Designing a helical minibinder against a Bet v1-like protein

The site on this Bet v1-like protein from leotiomyceta poses a problem of mixed chemistry. It is mostly a face of beta strands, where nonpolar side chains lie among hydroxyls, amides and charges of both signs. A binder has to cover the greasy parts while giving partners to the polar groups it shields from water.

Target sequence: MSLLTVESHITIDKPASEVFNFISTPSNWAGLHPGSARIIGEGITSSAVVGTRFIEVIDDGHRPVFDAHWVITRSVKDEFFQFQFPSDFAHGPFQEIVITYNITAKGEASTAFTRRMVSWVRPGADTSELAAFSENDMHNKYVAGVKARLEAK

Starting binder, a 78-residue design that meets the site with helices 1 and 3: MRRRKFTEEEREDAEELIEVLEELIEAVESAEIDEEEREGWLYPLRARVEELRNEVDIMIGEDLRLINEAFSFLDRAR

All structures and changes in binding described here are computed predictions, and none has been measured. Each step mutates the binder and compares the result with the reference, the best design up to that point.

Step 1. Problem: Binder E69 forms a salt bridge with target R74, hydrogen-bonds to Q82 and rests against F80. Binder R76 pairs with target E79 and hydrogen-bonds to N102. What do E69P and R76K do together? Solution: The pair is predicted to be strongly deleterious, and no reliable pose emerges. Proline removes the carboxylate and may distort helix 3, while lysine offers fewer hydrogen bonds than arginine. Their effects cannot be separated.

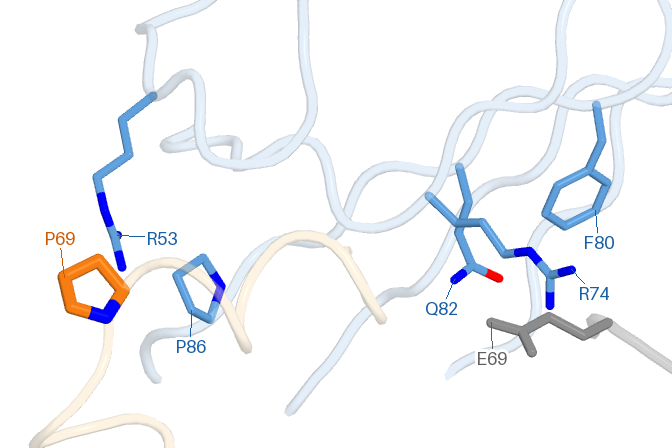
E69P, laid onto the reference pose near target R74, F80 and Q82, with the old side chain gray, the new one orange and target residues blue. Dashes in these pictures mark polar contacts in a single prediction; only those that persist from model to model count as bonds in the text.

Step 2. Problem: Binder R65 stretches across target T73, Q82 and V98 and hydrogen-bonds to Q84, while binder F71 leans on target R116. How does R65N with F71W fare? Solution: It ranks worse, and its placement is uncertain. Asparagine may be too short to span the strands, or tryptophan too bulky for its place.

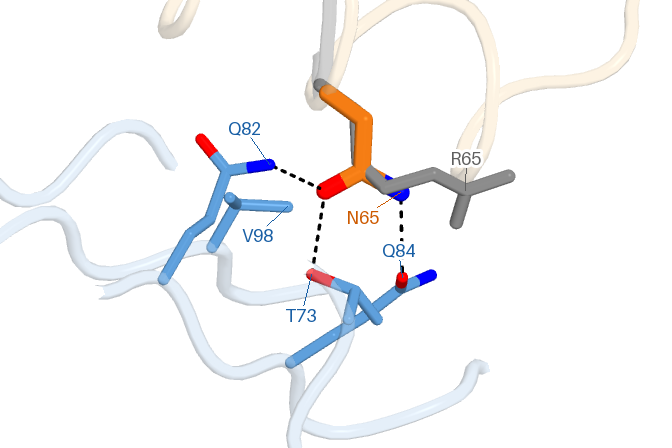
R65N beside target T73, Q82, Q84 and V98.

Step 3. Problem: Binder I60 and L64 both contact target E96 and W120, and L64 also reaches V98, V118 and S119. What follows from I60F plus L64H? Solution: The prediction is a large loss, with no dependable model of the complex. Two rings replace branched aliphatic side chains, and they plausibly fit this largely nonpolar patch poorly. This step alone cannot apportion the blame.

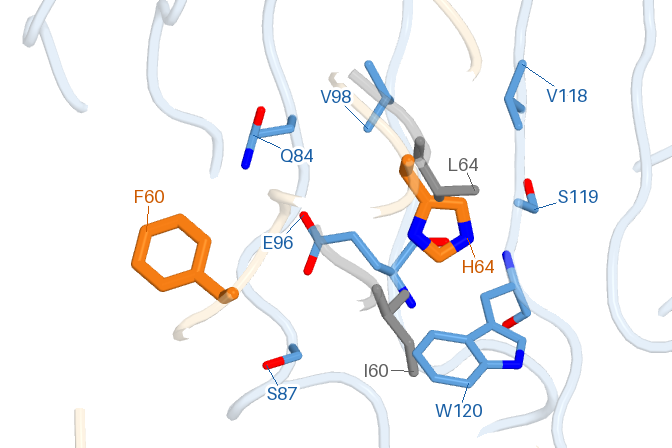
I60F and L64H near target E96, V98, V118 and W120.

Step 4. Problem: In helix 1, binder E16 touches target L3 and hydrogen-bonds to the backbone of S2 and L3. What is the effect of E16P? Solution: It is predicted to be neutral, so the reference stays. P16 gives up those bonds and lies against target W120. Binder D13 trades its hydrogen bond to target S2 for one to the M1 backbone, and binder L17 gains contact with target L3. The new contacts seem to offset the lost ones.

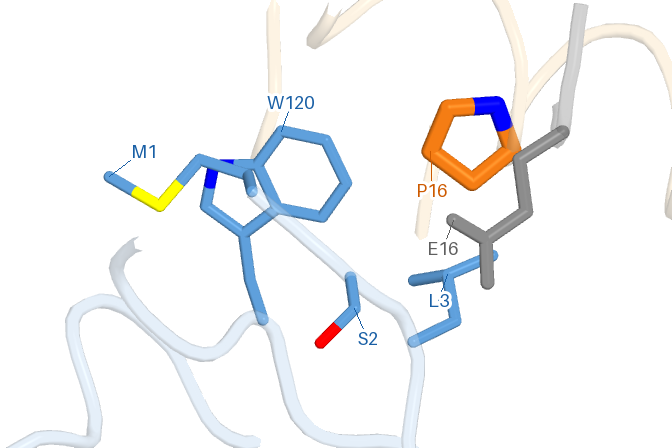
E16P with target M1, S2, L3 and W120.

Step 5. Problem: Binder N68 sits against target V98, R116 and V118 and hydrogen-bonds to the V98 backbone. How does N68D compare? Solution: It ranks far worse and cannot be placed with confidence. Aspartate keeps the shape but cannot donate a hydrogen bond. Burying its charge beside valines probably costs more than the nearby arginine repays.

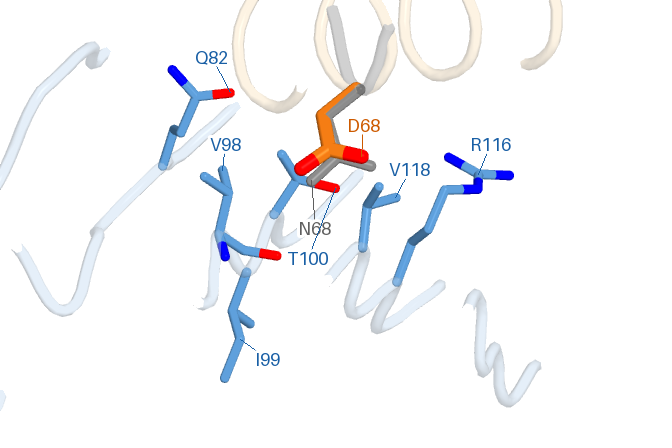
N68D, laid onto the reference pose near target V98, T100, R116 and V118.

Step 6. Problem: Binder E16 holds the target's N-terminal backbone at S2 and L3. What happens with E16F? Solution: This mutation is predicted to be harmful, and the pose is unresolved. Lost hydrogen bonds are an incomplete explanation, since proline loses them harmlessly. The large ring may prevent the compensating contacts that proline allows.

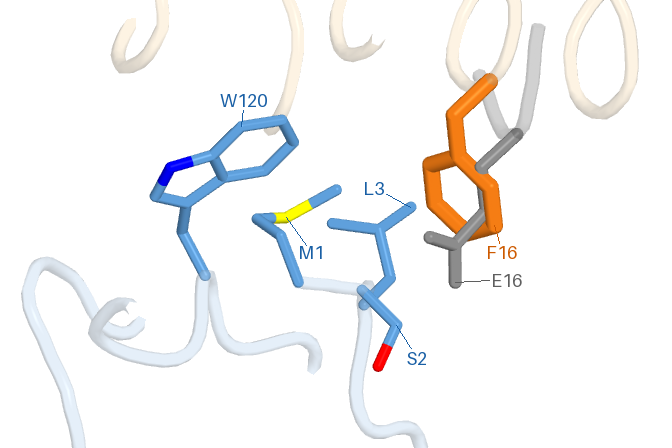
E16F beside target M1, S2, L3 and W120.

Step 7. Problem: Binder G61 only grazes target Q84, E96 and V98. What does G61E do? Solution: A strongly deleterious effect is predicted, with no trustworthy pose. The strands may pass too close to admit a side chain, and the new carboxylate could also repel target E96.

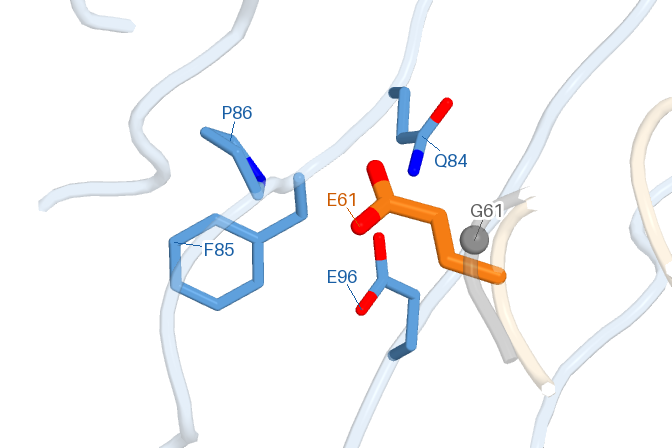
G61E, laid onto the reference pose near target Q84, F85, P86 and E96.

Step 8. Problem: Binder N68 hydrogen-bonds to the target backbone between the side chains of V98, R116 and V118. How does N68L fare? Solution: Leucine ranks worse, and the docking is uncertain. It might seem to suit the valines, but like aspartate it has no side-chain donor. The position appears to need a neutral polar group.

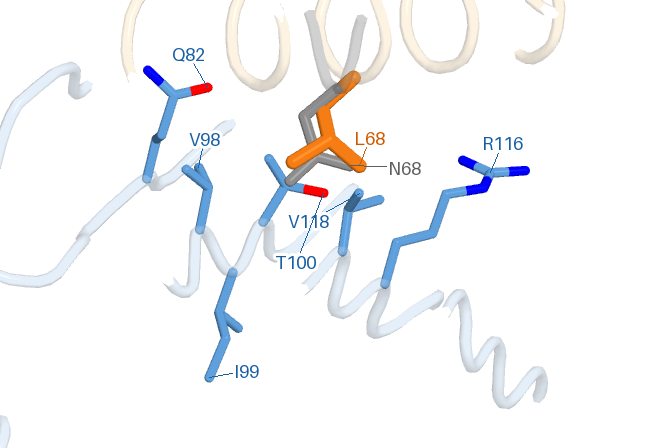
N68L near target V98, T100, R116 and V118.

Step 9. Problem: Binder L17 lies against target W120. What is the result of L17K? Solution: The change is predicted to be deleterious and yields no convincing pose. Lysine can associate with aromatic rings, but here it probably makes a poorer cover for the indole than branched, uncharged leucine.

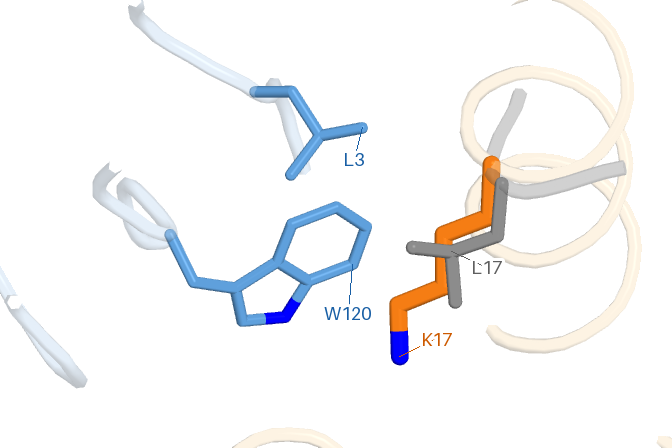
L17K beside target L3 and W120.

Step 10. Problem: Binder E9, at the edge of the interface, just brushes target P123. What does E9Y do? Solution: It ranks far worse, without a reliable pose. So faint a contact does not explain a loss of this size.

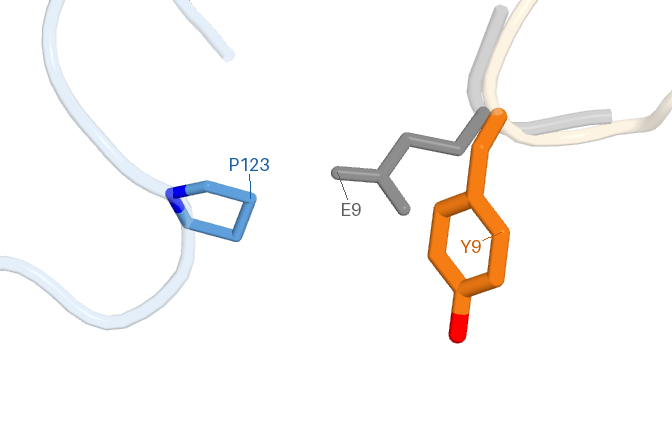
E9Y near target P123.

Step 11. Problem: Binder L64 nestles among target E96, V98, V118, S119 and W120. What does L64H do by itself? Solution: It is predicted to be very harmful, again with no settled pose. A flat, polar imidazole is probably a poor substitute for leucine in this hollow. L64H could therefore account for the loss in step 3, which leaves the effect of I60F unknown.

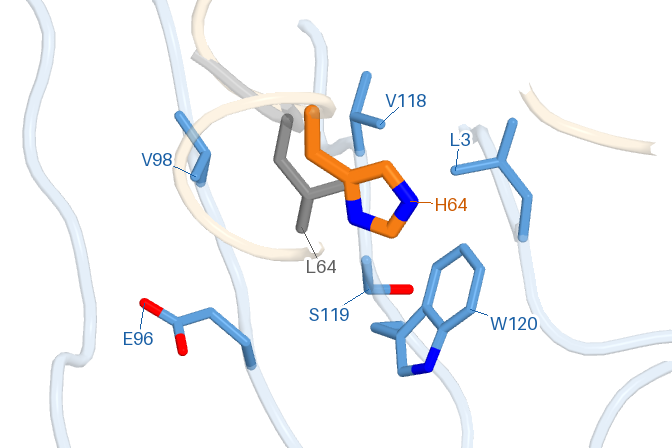
L64H, laid onto the reference pose near target V98, V118, S119 and W120.

Step 12. Problem: Binder I60 contacts target E96 and W120, and binder R65 spans T73, Q82, Q84 and V98. How does I60L with R65L compare? Solution: The double mutant ranks worse, and its pose is doubtful. Leucine at 65 cannot hydrogen-bond to target Q84, and leucine at 60 moves a branch point. Either could matter, since neither is tested alone.

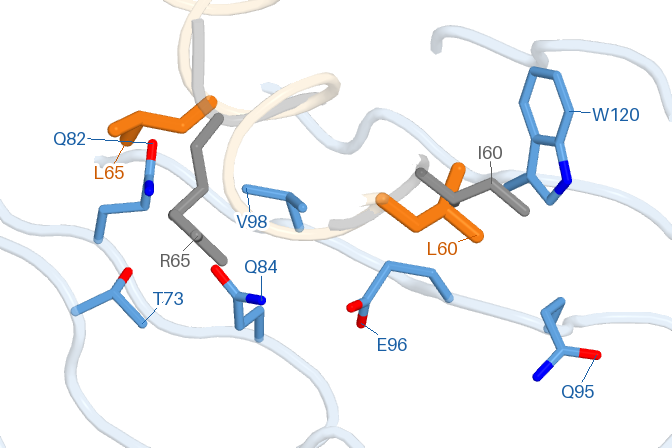
R65L and I60L near target Q82, Q84, E96, V98 and W120.

Step 13. Problem: Binder E26 makes no lasting target contact, while binder E69 engages target R74, F80 and Q82. What do E26A and E69D do together? Solution: The pair is predicted to be beneficial and becomes the reference. A26 stays out of the interface. D69 keeps the R74 salt bridge and Q82 hydrogen bond but sheds its close packing. Binder N68 gains a hydrogen bond to the target R116 backbone, and binder S72 replaces R76 in bonding to target N102. A shorter acid may seat helix 3 better, though neither mutation can be credited alone.

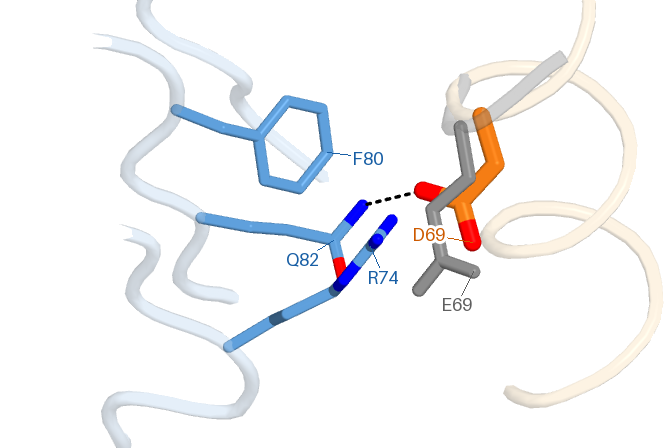
E69D with target R74, F80 and Q82.

Step 14. Problem: Binder D75 forms a salt bridge with target R116 and lies near the like charge of target E7. What is the effect of D75E? Solution: It ranks better and is carried forward. E75 keeps the salt bridge and now touches and hydrogen-bonds to target N102 and T114. Binder N68 also gains a hydrogen bond to target R116. The extra methylene likely carries the carboxylate away from E7 and within reach of new partners.

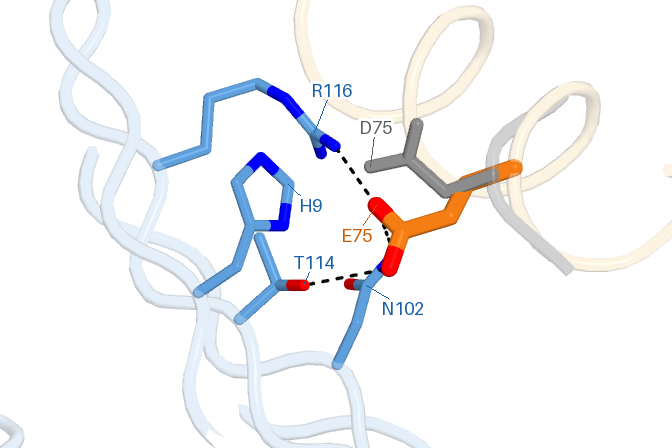
D75E near target H9, N102, T114 and R116.

Step 15. Problem: In the current reference, binder L64 contacts target L3 as well as E96, V98, V118, S119 and W120. How does L64A fare? Solution: Alanine is predicted to be strongly deleterious, and no firm pose is found. It probably leaves the hollow unfilled. Taken with L64H, this suggests that both bulk and nonpolar character matter here.

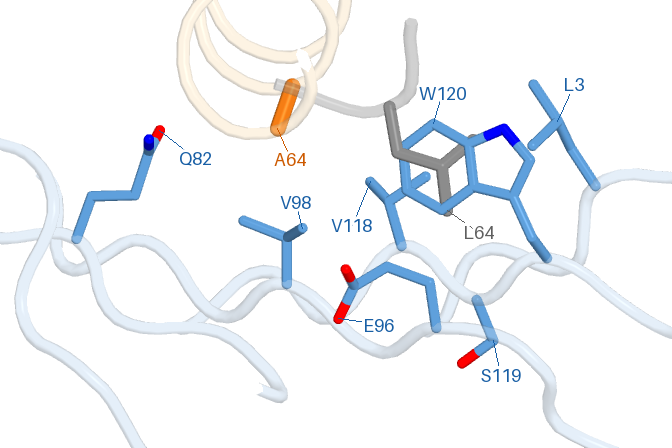
L64A among target L3, V98, V118 and W120.

Step 16. Problem: Binder I67 makes only glancing contact with target L3 and V118. What does I67M do? Solution: It ranks far worse. M67 does settle against target L3, while binder S72 loses its hydrogen bond to target N102. Helix 3 may shift, but these small changes do not fully explain so large a loss.

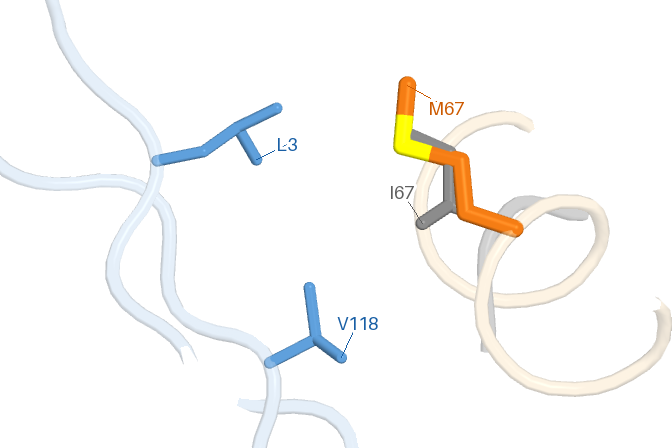
I67M beside target L3 and V118.

Step 17. Problem: Binder N68 now contacts target V98, R116 and V118, and hydrogen-bonds to T100, R116 and the backbone of V98 and R116. What happens with N68S? Solution: Serine is predicted to be helpful and joins the reference. Its hydroxyl bonds to target T100 and its backbone to R116, while the other contacts disappear. Binder E16 gains contact with target M1 and loses a hydrogen bond to S2. Unlike aspartate and leucine, serine remains a neutral donor, and its small size may ease the fit.

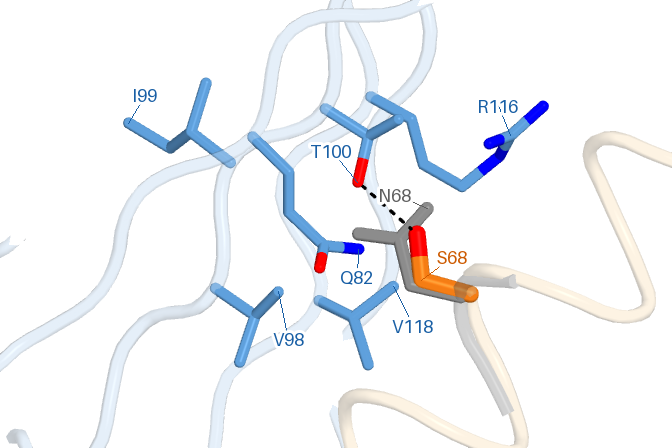
N68S near target V98, T100, R116 and V118.

Step 18. Problem: Binder G61 lies in light contact with target Q84, E96 and V98. How does G61A compare? Solution: The mutation is predicted to be very harmful, leaving the pose undetermined. Since both a methyl group and glutamate fare badly, lack of room is a likelier common cause than charge.

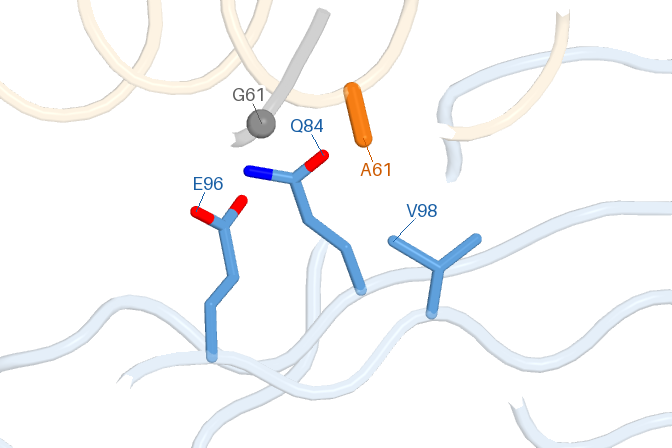
G61A beside target Q84, E96 and V98.

The best design is the one from step 17, carrying E26A, N68S, E69D and D75E. It ranks far better than the start, and its interface is modelled with confidence.

Final sequence: MRRRKFTEEEREDAEELIEVLEELIAAVESAEIDEEEREGWLYPLRARVEELRNEVDIMIGEDLRLISDAFSFLERAR

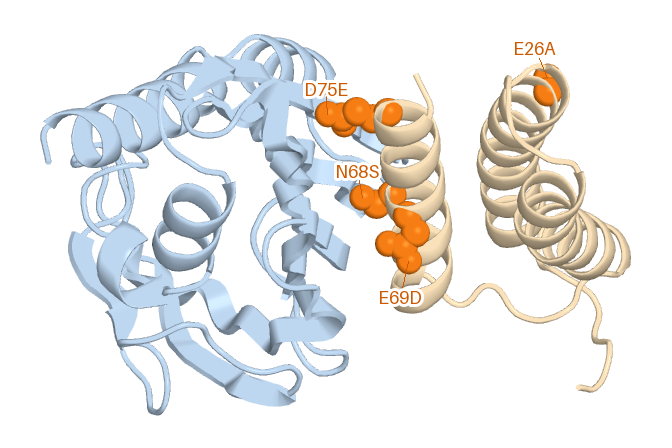
The whole final complex, with the target pale blue, the binder pale orange and side chains that differ from the start shown as orange spheres.

The predictions favor aliphatic cover for the target's patch of L3, V98, V118 and W120. Binder L64 is central, supported by L17, V20 and I60. Glycine is preferred at binder position 61 and isoleucine at 67. Binder E16 holds the target's N-terminal backbone, although proline does about as well.

Along the rest of helix 3, the predictions favor polar side chains of matched length: a small neutral donor at binder position 68 for target T100, an acid at 69 for target R74 and Q82, and glutamate at 75 for target N102, T114 and R116. Binder R65, F71, S72 and R76 complete the modelled interface, though none is tested alone.

The changes to avoid, by these predictions, are alanine or histidine at binder position 64, an added side chain at 61, aspartate or leucine at 68, methionine at 67, lysine at 17, phenylalanine at 16 and tyrosine at 9.